# Shaping a minibinder for a putative pre-16S rRNA nuclease

The surface this binder covers combines nonpolar helical patches, charged side chains and neighbouring loops and strands. It belongs to a putative pre-16S rRNA nuclease from Pseudomonadota, and the binder is a helical protein of 74 residues. Every structure and binding effect here is computed, not measured.

Target sequence: MSNVIGFDYGECRIGVAIGVPSAGTASPLTTLVVPSSGTPWDKIDQIIGQWHPDALVVGRVEHHTQDQGRIKQHVRNFCKALQRRYRLPVETVDESFSSARAYALLKDMRARGQRRKIRKTDIDKAAAAIILQSWFACHDGLPAERGTS

Starting binder: SDDEAEDAVMAIKIFLYKYAQYYRGERYGGGMSPEEFREISRRGLEEVLPSVPDPEARRVVRREFEEALAELLQ

Structure prediction before any mutation:
């Protein structure tokens, strides 16, 4: 397994990150704007075609907001659409990320020579990278189960 | 060190700005209360501070946290 793509799914913006499970590294990739016409599948196609990931990871909304039920359904629908479109394993991880994981991500990026500032407009793709880190922590560098456990 | 303080401050800001999206209702329509946002924010500070061993860097992180939180609560 060489690459995984992480998503911080939102109705207005989708954060995207790339991860290398064997190295335990995650990097912010891009933020996609979601137009009124819906999920920008043409942009997601380009990312999948460029990186050829072996698995996809989506942040799962658990206990964040008062419209949790609607958000859960939108995330569930996004995961199903990913599975249908790409025929790749799709995993979820609790998107309640920690500041400690954000700190670890930034230290790792500095060590790799990636010292660009994370601006306010970059937050969604940074969140996607943190989602991937959380997923690595749960799986000891293995991105997905191959079937049921 | 100065790099530790910079990284920790940025980590706190990423955390705060992400949850501010929920507080202000920008992401999913319904916001969290100011009390919920304060609690989540304080939890974020408590999670990162043990990772910053330099006392001066910790003071910088706390100051930047308080300033950012105050701005977001306006």
């Amino acid at each position: 397994m060489s690459n995984v793509i992480g998503f911080d799914y939102g109705e207005c913006r989708i954060g995207v990150a790339i991860g290398v499970p064997s190295a335990g590294t995650a990097s912010p990739l891009t933020t996609l704007v979601v137009p009124s016409s819906g999920t920008p599948w043409d942009k997601i196609d380009q990312i999948i075609g460029q990186w050829h990931p072996d698995a996809l990871v989506v942040g799962r909304v658990e206990h964040h907001t008062q419209d949790q039920g609607r958000i859960k359904q939108h995330v569930r629908n996004f995961c199903k659409a990913l599975q249908r479109r790409y025929r790749l394993p799709v995993e979820t991880v609790d998107e309640s990320f920690s500041s400690a994981r954000a700190y670890a991500l930034l230290k790792d990026m500095r060590a790799r020579g990636q010292r660009r500032k994370i601006r306010k407009t970059d937050i969604d793709k940074a969140a996607a990278a943190i989602i991937l880190q959380s997923w690595f922590a749960c799986h000891d560098g293995l991105p997905a189960e191959r079937g049921t456990s | 060190s100065d790099d530790e303080a910079e990284d920790a401050v940025m980590a706190i800001k990423i955390f705060l700005y992400k949850y501010a999206q929920y507080y202000r209702g920008e992401r999913y329509g319904g916001g969290m209360s100011p009390e919920e946002f304060r609690e989540i924010s304080r939890r974020g500070l408590e999670e990162v501070l043990p990772s910053v061993p330099d006392p001066e860097a910790r003071r910088v992180v706390r100051r930047e946290f308080e300033e950012a939180l105050a701005e977001l609560l306006q």

All mutations are in the binder, and each variant is built on, and compared with, the best design so far.

## Tyr11, Glu17 and Gln28

Q: Should tyrosine in place of Ala11, glutamate in place of Tyr17 and glutamine in place of Tyr28 make binding worse?

A: Yes, far worse, by prediction. Ala11 originally nestles against target Ala102 and Tyr103, Tyr17 against target Lys120 and Ile123, and Tyr28 against target Gly10 and Ile71. The variant has no reliable modelled placement, so the cause is uncertain.

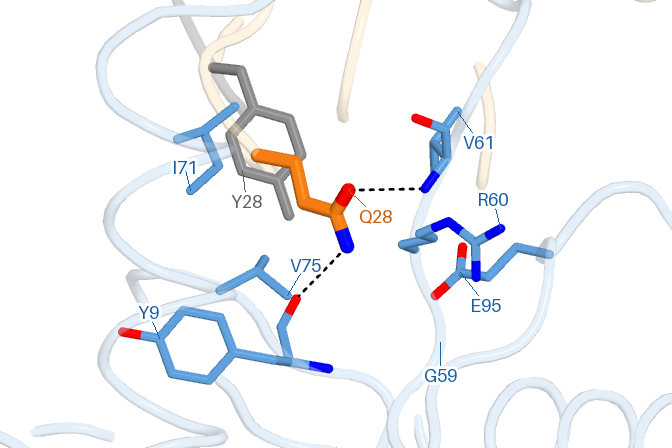
Glutamine in place of Tyr28 near target Tyr9 and Ile71, with the old side chain gray, the new orange and target residues blue. Dashes in these pictures mark polar contacts in a single prediction; the text follows the consensus of the predictions, so the two can differ.

## Ala3, Leu21 and Phe28

Q: Is binding tighter, looser or the same with alanine in place of Asp3, leucine in place of Gln21 and phenylalanine in place of Tyr28?

A: Looser, as modelled. Ala3 cannot keep the salt bridge to target Arg110, and Phe28 gives up a hydrogen bond to the backbone of target Tyr9. Leu21, like the glutamine, only grazes the target. Binder Lys18 also loses its salt bridge to target Asp124.

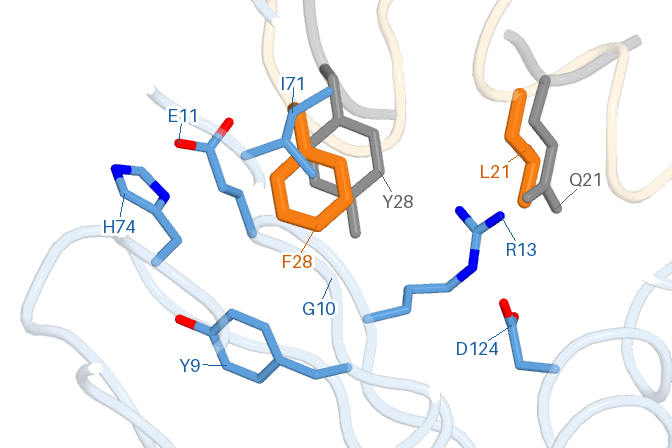
Phenylalanine in place of Tyr28 and leucine in place of Gln21, with target Tyr9, Ile71 and Asp124.

## Trp18

Q: What is the verdict on tryptophan in place of Lys18?

A: Highly detrimental to predicted binding. The lysine, on the binder's first helix, pairs with target Asp8 and Asp124 while lying against Phe97, Ile123 and Ala127. With tryptophan the binder docks differently, and the ring meets target Leu105, Ile130 and Gln133. The original acidic site probably needs a slender, positive side chain.

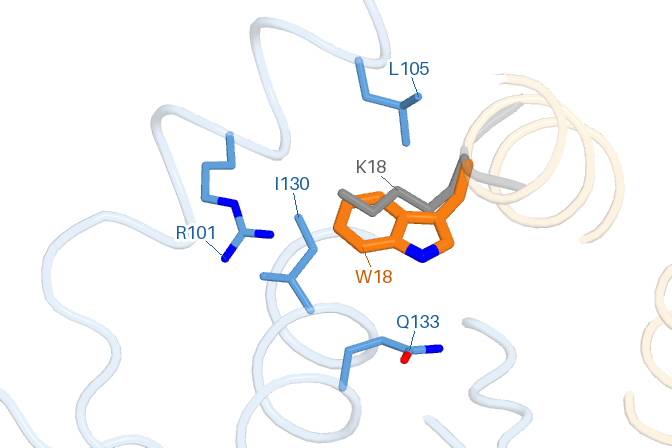
Tryptophan in place of Lys18 near target Leu105, Ile130 and Gln133, with the old binder laid onto the new pose.

## Ser7, Ile11 and Arg17

Q: Could serine in place of Asp7, isoleucine in place of Ala11 and arginine in place of Tyr17 cost the binder some grip?

A: Yes, the predicted grip loosens greatly, and no dependable complex emerges. Serine lacks the charge that pairs Asp7 with target Arg110, isoleucine may crowd target Ala102, and arginine might repel target Lys120. These remain guesses.

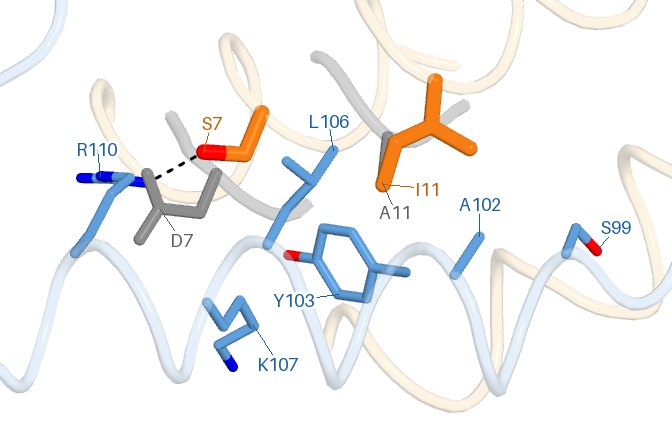
Isoleucine in place of Ala11 and serine in place of Asp7, with target Ala102, Tyr103 and Arg110.

## Phe28

Q: Does phenylalanine in place of Tyr28, alone, give a stronger binder, a weaker one or no change?

A: A stronger binder in the prediction. This loop residue loses its hydrogen bond to target Tyr9 but now rests against target Tyr9, Glu11, Ile71 and His74, with its backbone hydrogen-bonded to Arg70. Dropping the hydroxyl may let the ring settle better. The earlier setback with Phe28 therefore seems to involve Ala3 or Leu21. Phe28 is carried forward.

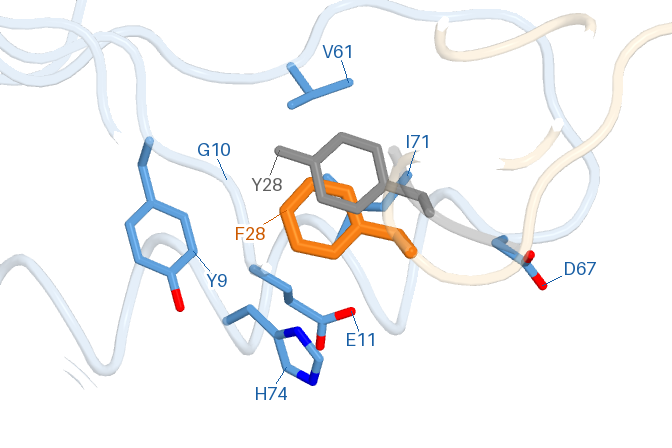
Phenylalanine in place of Tyr28, with target Tyr9, Glu11, Ile71 and His74.

## Trp7, Ile11 and Asp17

Q: Is binding stronger or weaker with tryptophan in place of Asp7, isoleucine in place of Ala11 and aspartate in place of Tyr17?

A: Much weaker, by computation, with no trustworthy docking to inspect. Each variant that enlarges Ala11 and replaces Tyr17 has fared this way. Tight space against target Ala102 and Tyr103 could explain it, as could losing the ring beside target Ile123.

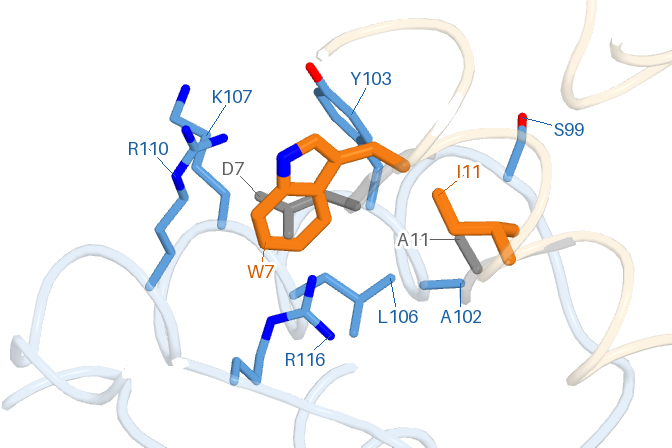
Tryptophan in place of Asp7 and isoleucine in place of Ala11, with target Tyr103, Leu106 and Arg110.

## His30, His47 and Gln71

Q: Should we expect worse binding from histidine in place of Gly30, histidine in place of Glu47 and glutamine in place of Glu71?

A: Yes, the predicted loss is large. Glu47, on the binder's second helix, hydrogen-bonds to target Ser99, including its backbone, whereas His47 merely leans on target Phe97. The other positions have little contact before or after, so the lost bonds are a plausible cause.

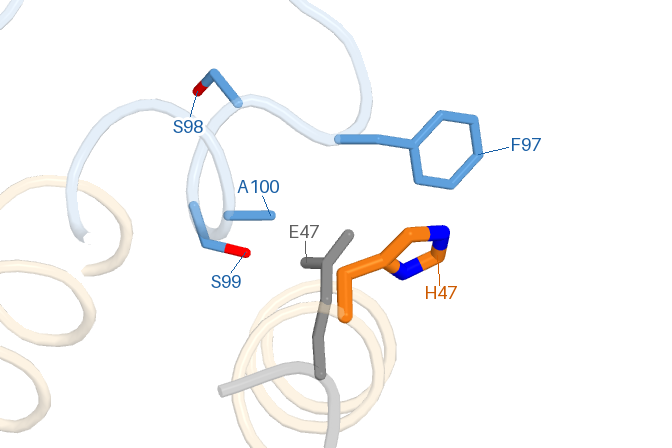
Histidine in place of Glu47, with target Phe97, Ser99 and Ala100.

## Met11, Tyr15 and Gln22

Q: Tighter, looser or the same with methionine in place of Ala11, tyrosine in place of Phe15 and glutamine in place of Tyr22?

A: Far looser, the calculation suggests. Met11 reaches further, to target Ser99 and Leu106, but Tyr15 loses target Phe97 and Ser98, and Gln22 gives up close contact with target Val61 and His63. Binder Ile14 also leaves target Phe97 and Ala126, hinting that the first helix is displaced.

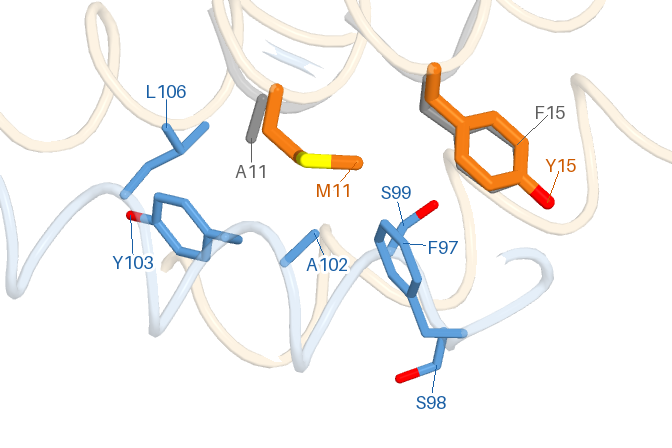
Methionine in place of Ala11 and tyrosine in place of Phe15, with target Phe97, Ser99 and Tyr103.

## His15, His28 and Ala32

Q: What is the verdict on histidine in place of Phe15, histidine in place of Phe28 and alanine in place of Met32?

A: Strongly detrimental in the model. His15 keeps only target Ser99, His28 keeps only target Arg70 and Ile71, and Ala32 no longer reaches target His63. The smaller, more polar rings probably cover their sites less well than phenylalanine.

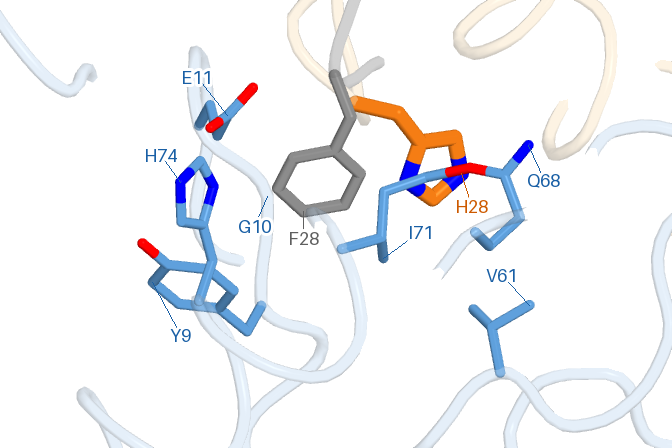
Histidine in place of Phe28, with target Tyr9, Ile71 and His74.

## His15, Met21 and Val30

Q: Could histidine in place of Phe15, methionine in place of Gln21 and valine in place of Gly30 loosen the grip?

A: Yes, the predicted grip loosens. His15 loses target Ser98, while Met21 forfeits the hydrogen bond Gln21 now makes to target Asp124. Binder Lys18 loses that aspartate too. Val30 gains contact with target Asp67 and Ile71, apparently too little to compensate.

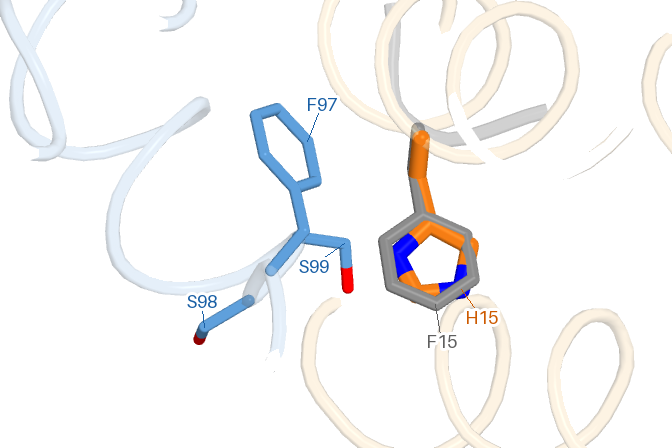
Histidine in place of Phe15, with target Phe97, Ser98 and Ser99.

## Met6, Trp28 and Arg47

Q: Stronger binder, weaker binder or no change with methionine in place of Glu6, tryptophan in place of Phe28 and arginine in place of Glu47?

A: A much weaker binder is predicted. Position 6 has no lasting contact either way, and Trp28 extends its reach to target Gly10 and Val75. Arg47, however, loses the hydrogen bonds to target Ser99. As with His47, a missing carboxylate may matter, though neither mutation is tested alone.

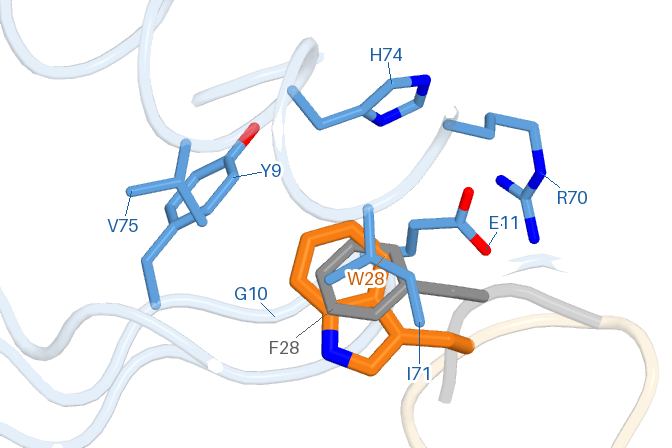
Tryptophan in place of Phe28, with target Tyr9, Ile71, His74 and Val75.

## Asp10, Leu48 and Val51

Q: Stronger or weaker with aspartate in place of Met10, leucine in place of Val48 and valine in place of Ser51?

A: Stronger, by prediction. Asp10 trades contact with target Leu106 for a salt bridge to target Arg115, which binder Asp7 now also engages. On the second helix, Leu48 adds target Ser99 to its contact with Tyr103, and Val51 offers that same ring a nonpolar neighbour. Charge pairing and better burial may both contribute. All three mutations are carried forward.

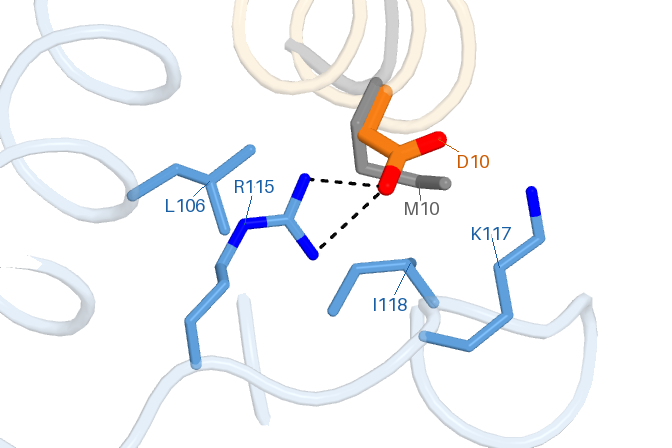
Aspartate in place of Met10, with target Leu106, Arg115 and Ile118.

## Met26

Q: Should methionine in place of Glu26 bind worse than the best design so far?

A: No, predicted binding is about the same. The loop glutamate's salt bridge to target Arg13 gives way to a glancing contact, suggesting that this pair adds little. Glu26 stays.

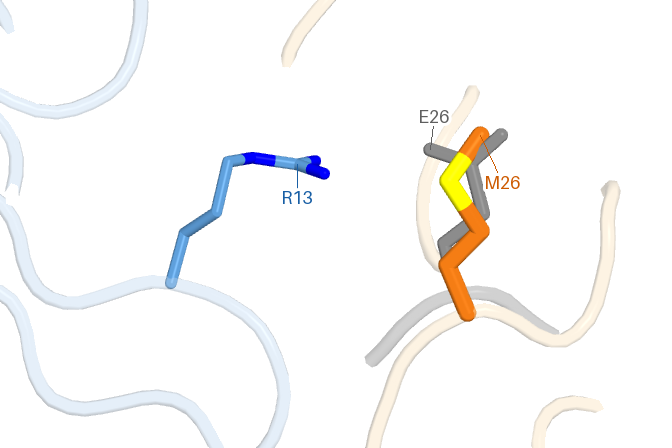
Methionine in place of Glu26, with target Arg13.

## Leu32

Q: Does leucine in place of Met32 make binding tighter, looser or the same?

A: Much the same, as computed. Met32 lies against target His63, while leucine only brushes target His64. This loop contact seems dispensable, and Met32 stays.

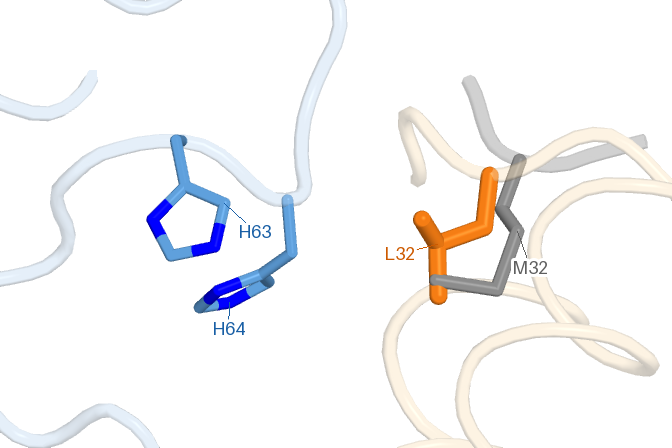
Leucine in place of Met32, with target His63 and His64.

## Glu7, Tyr10 and Gln26

Q: What is the verdict on glutamate in place of Asp7, tyrosine in place of Asp10 and glutamine in place of Glu26?

A: Very detrimental to modelled binding. Glu7 keeps target Arg110, but both salt bridges to target Arg115 vanish, and Tyr10 moves to target Lys117. Binder Ile14 slips off target Leu106 and Ile118. Gln26 loses target Arg13, but that was tolerated with Met26, so the first-helix mutations are likelier causes.

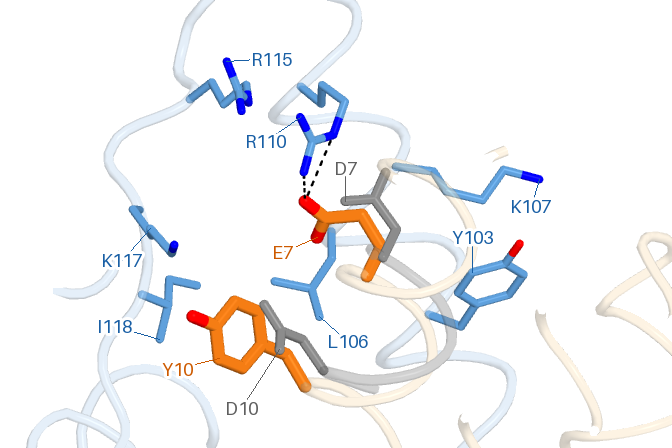
Glutamate in place of Asp7 and tyrosine in place of Asp10, with target Arg110, Arg115 and Lys117.

## Leu14, Arg19 and Gln26

Q: Could leucine in place of Ile14, arginine in place of Tyr19 and glutamine in place of Glu26 cost some grip?

A: Yes, the modelled grip weakens. Leu14 misses target Leu106, Arg19 swaps ring contact with target Phe97 for a hydrogen bond to its backbone, and Gln26 lets go of target Arg13. Binder Glu47 also loses its bonds to target Ser99, which may contribute.

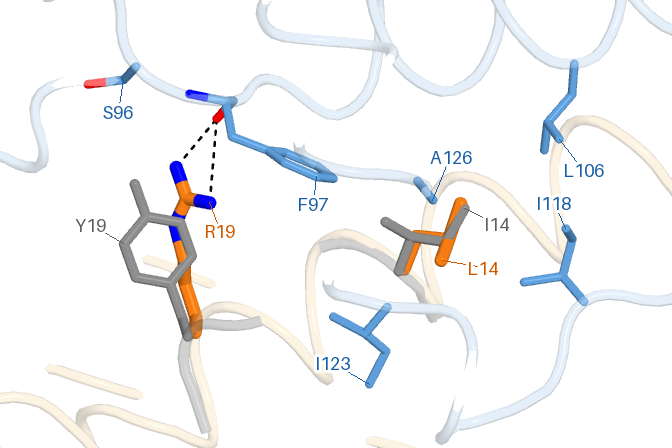
Leucine in place of Ile14 and arginine in place of Tyr19, with target Phe97, Leu106 and Ile118.

## Ile15

Q: Does isoleucine in place of Phe15 give a stronger binder, a weaker one or no change?

A: No real change is predicted. Isoleucine keeps target Phe97, Ser98 and Ser99 and adds Ala102, although binder Ile14 loses target Leu106. Given the variants with histidine or tyrosine here, nonpolar character may matter more than a ring. Phe15 stays.

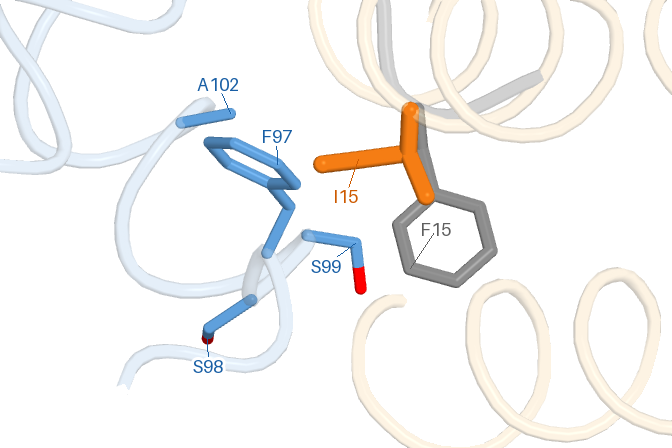
Isoleucine in place of Phe15, with target Phe97, Ser98, Ser99 and Ala102.

## What this target wants from a binder

The best design overall carries Asp10, Phe28, Leu48 and Val51. It is predicted to bind far better than the starting design, with a confidently modelled interface.

Final binder: SDDEAEDAVDAIKIFLYKYAQYYRGERFGGGMSPEEFREISRRGLEELLPVVPDPEARRVVRREFEEALAELLQ

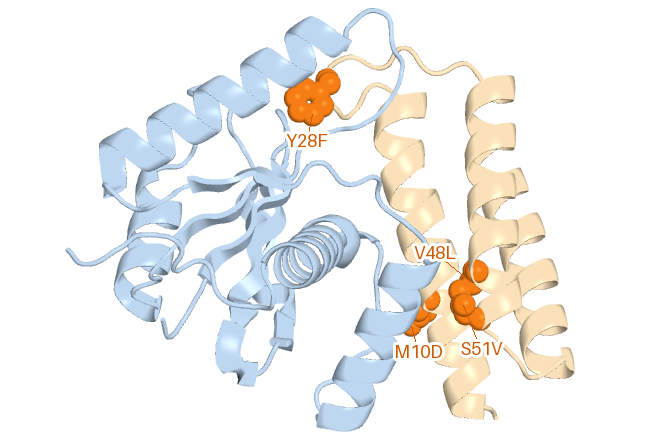
The final complex, with the target pale blue, the binder pale orange and side chains that differ from the start as orange spheres.

The predictions favor a first helix with acidic residues at 3, 7 and 10 facing target Arg110 and Arg115, a small Ala11, nonpolar residues at 14 and 15, and Tyr17 against target Ile123. Lys18 belongs between target Asp8 and Asp124, with Gln21 nearby. In the binder's loop they favor phenylalanine at 28, while 26 and 32 tolerate some change. On the second helix, they favor Glu47 bonding to target Ser99 and nonpolar residues at 48 and 51 covering target Tyr103.

They argue against tryptophan at 18 and, less directly because these mutations come in groups, against bulk at 11, polar rings at 15 or 28, and replacing Tyr17 or Glu47.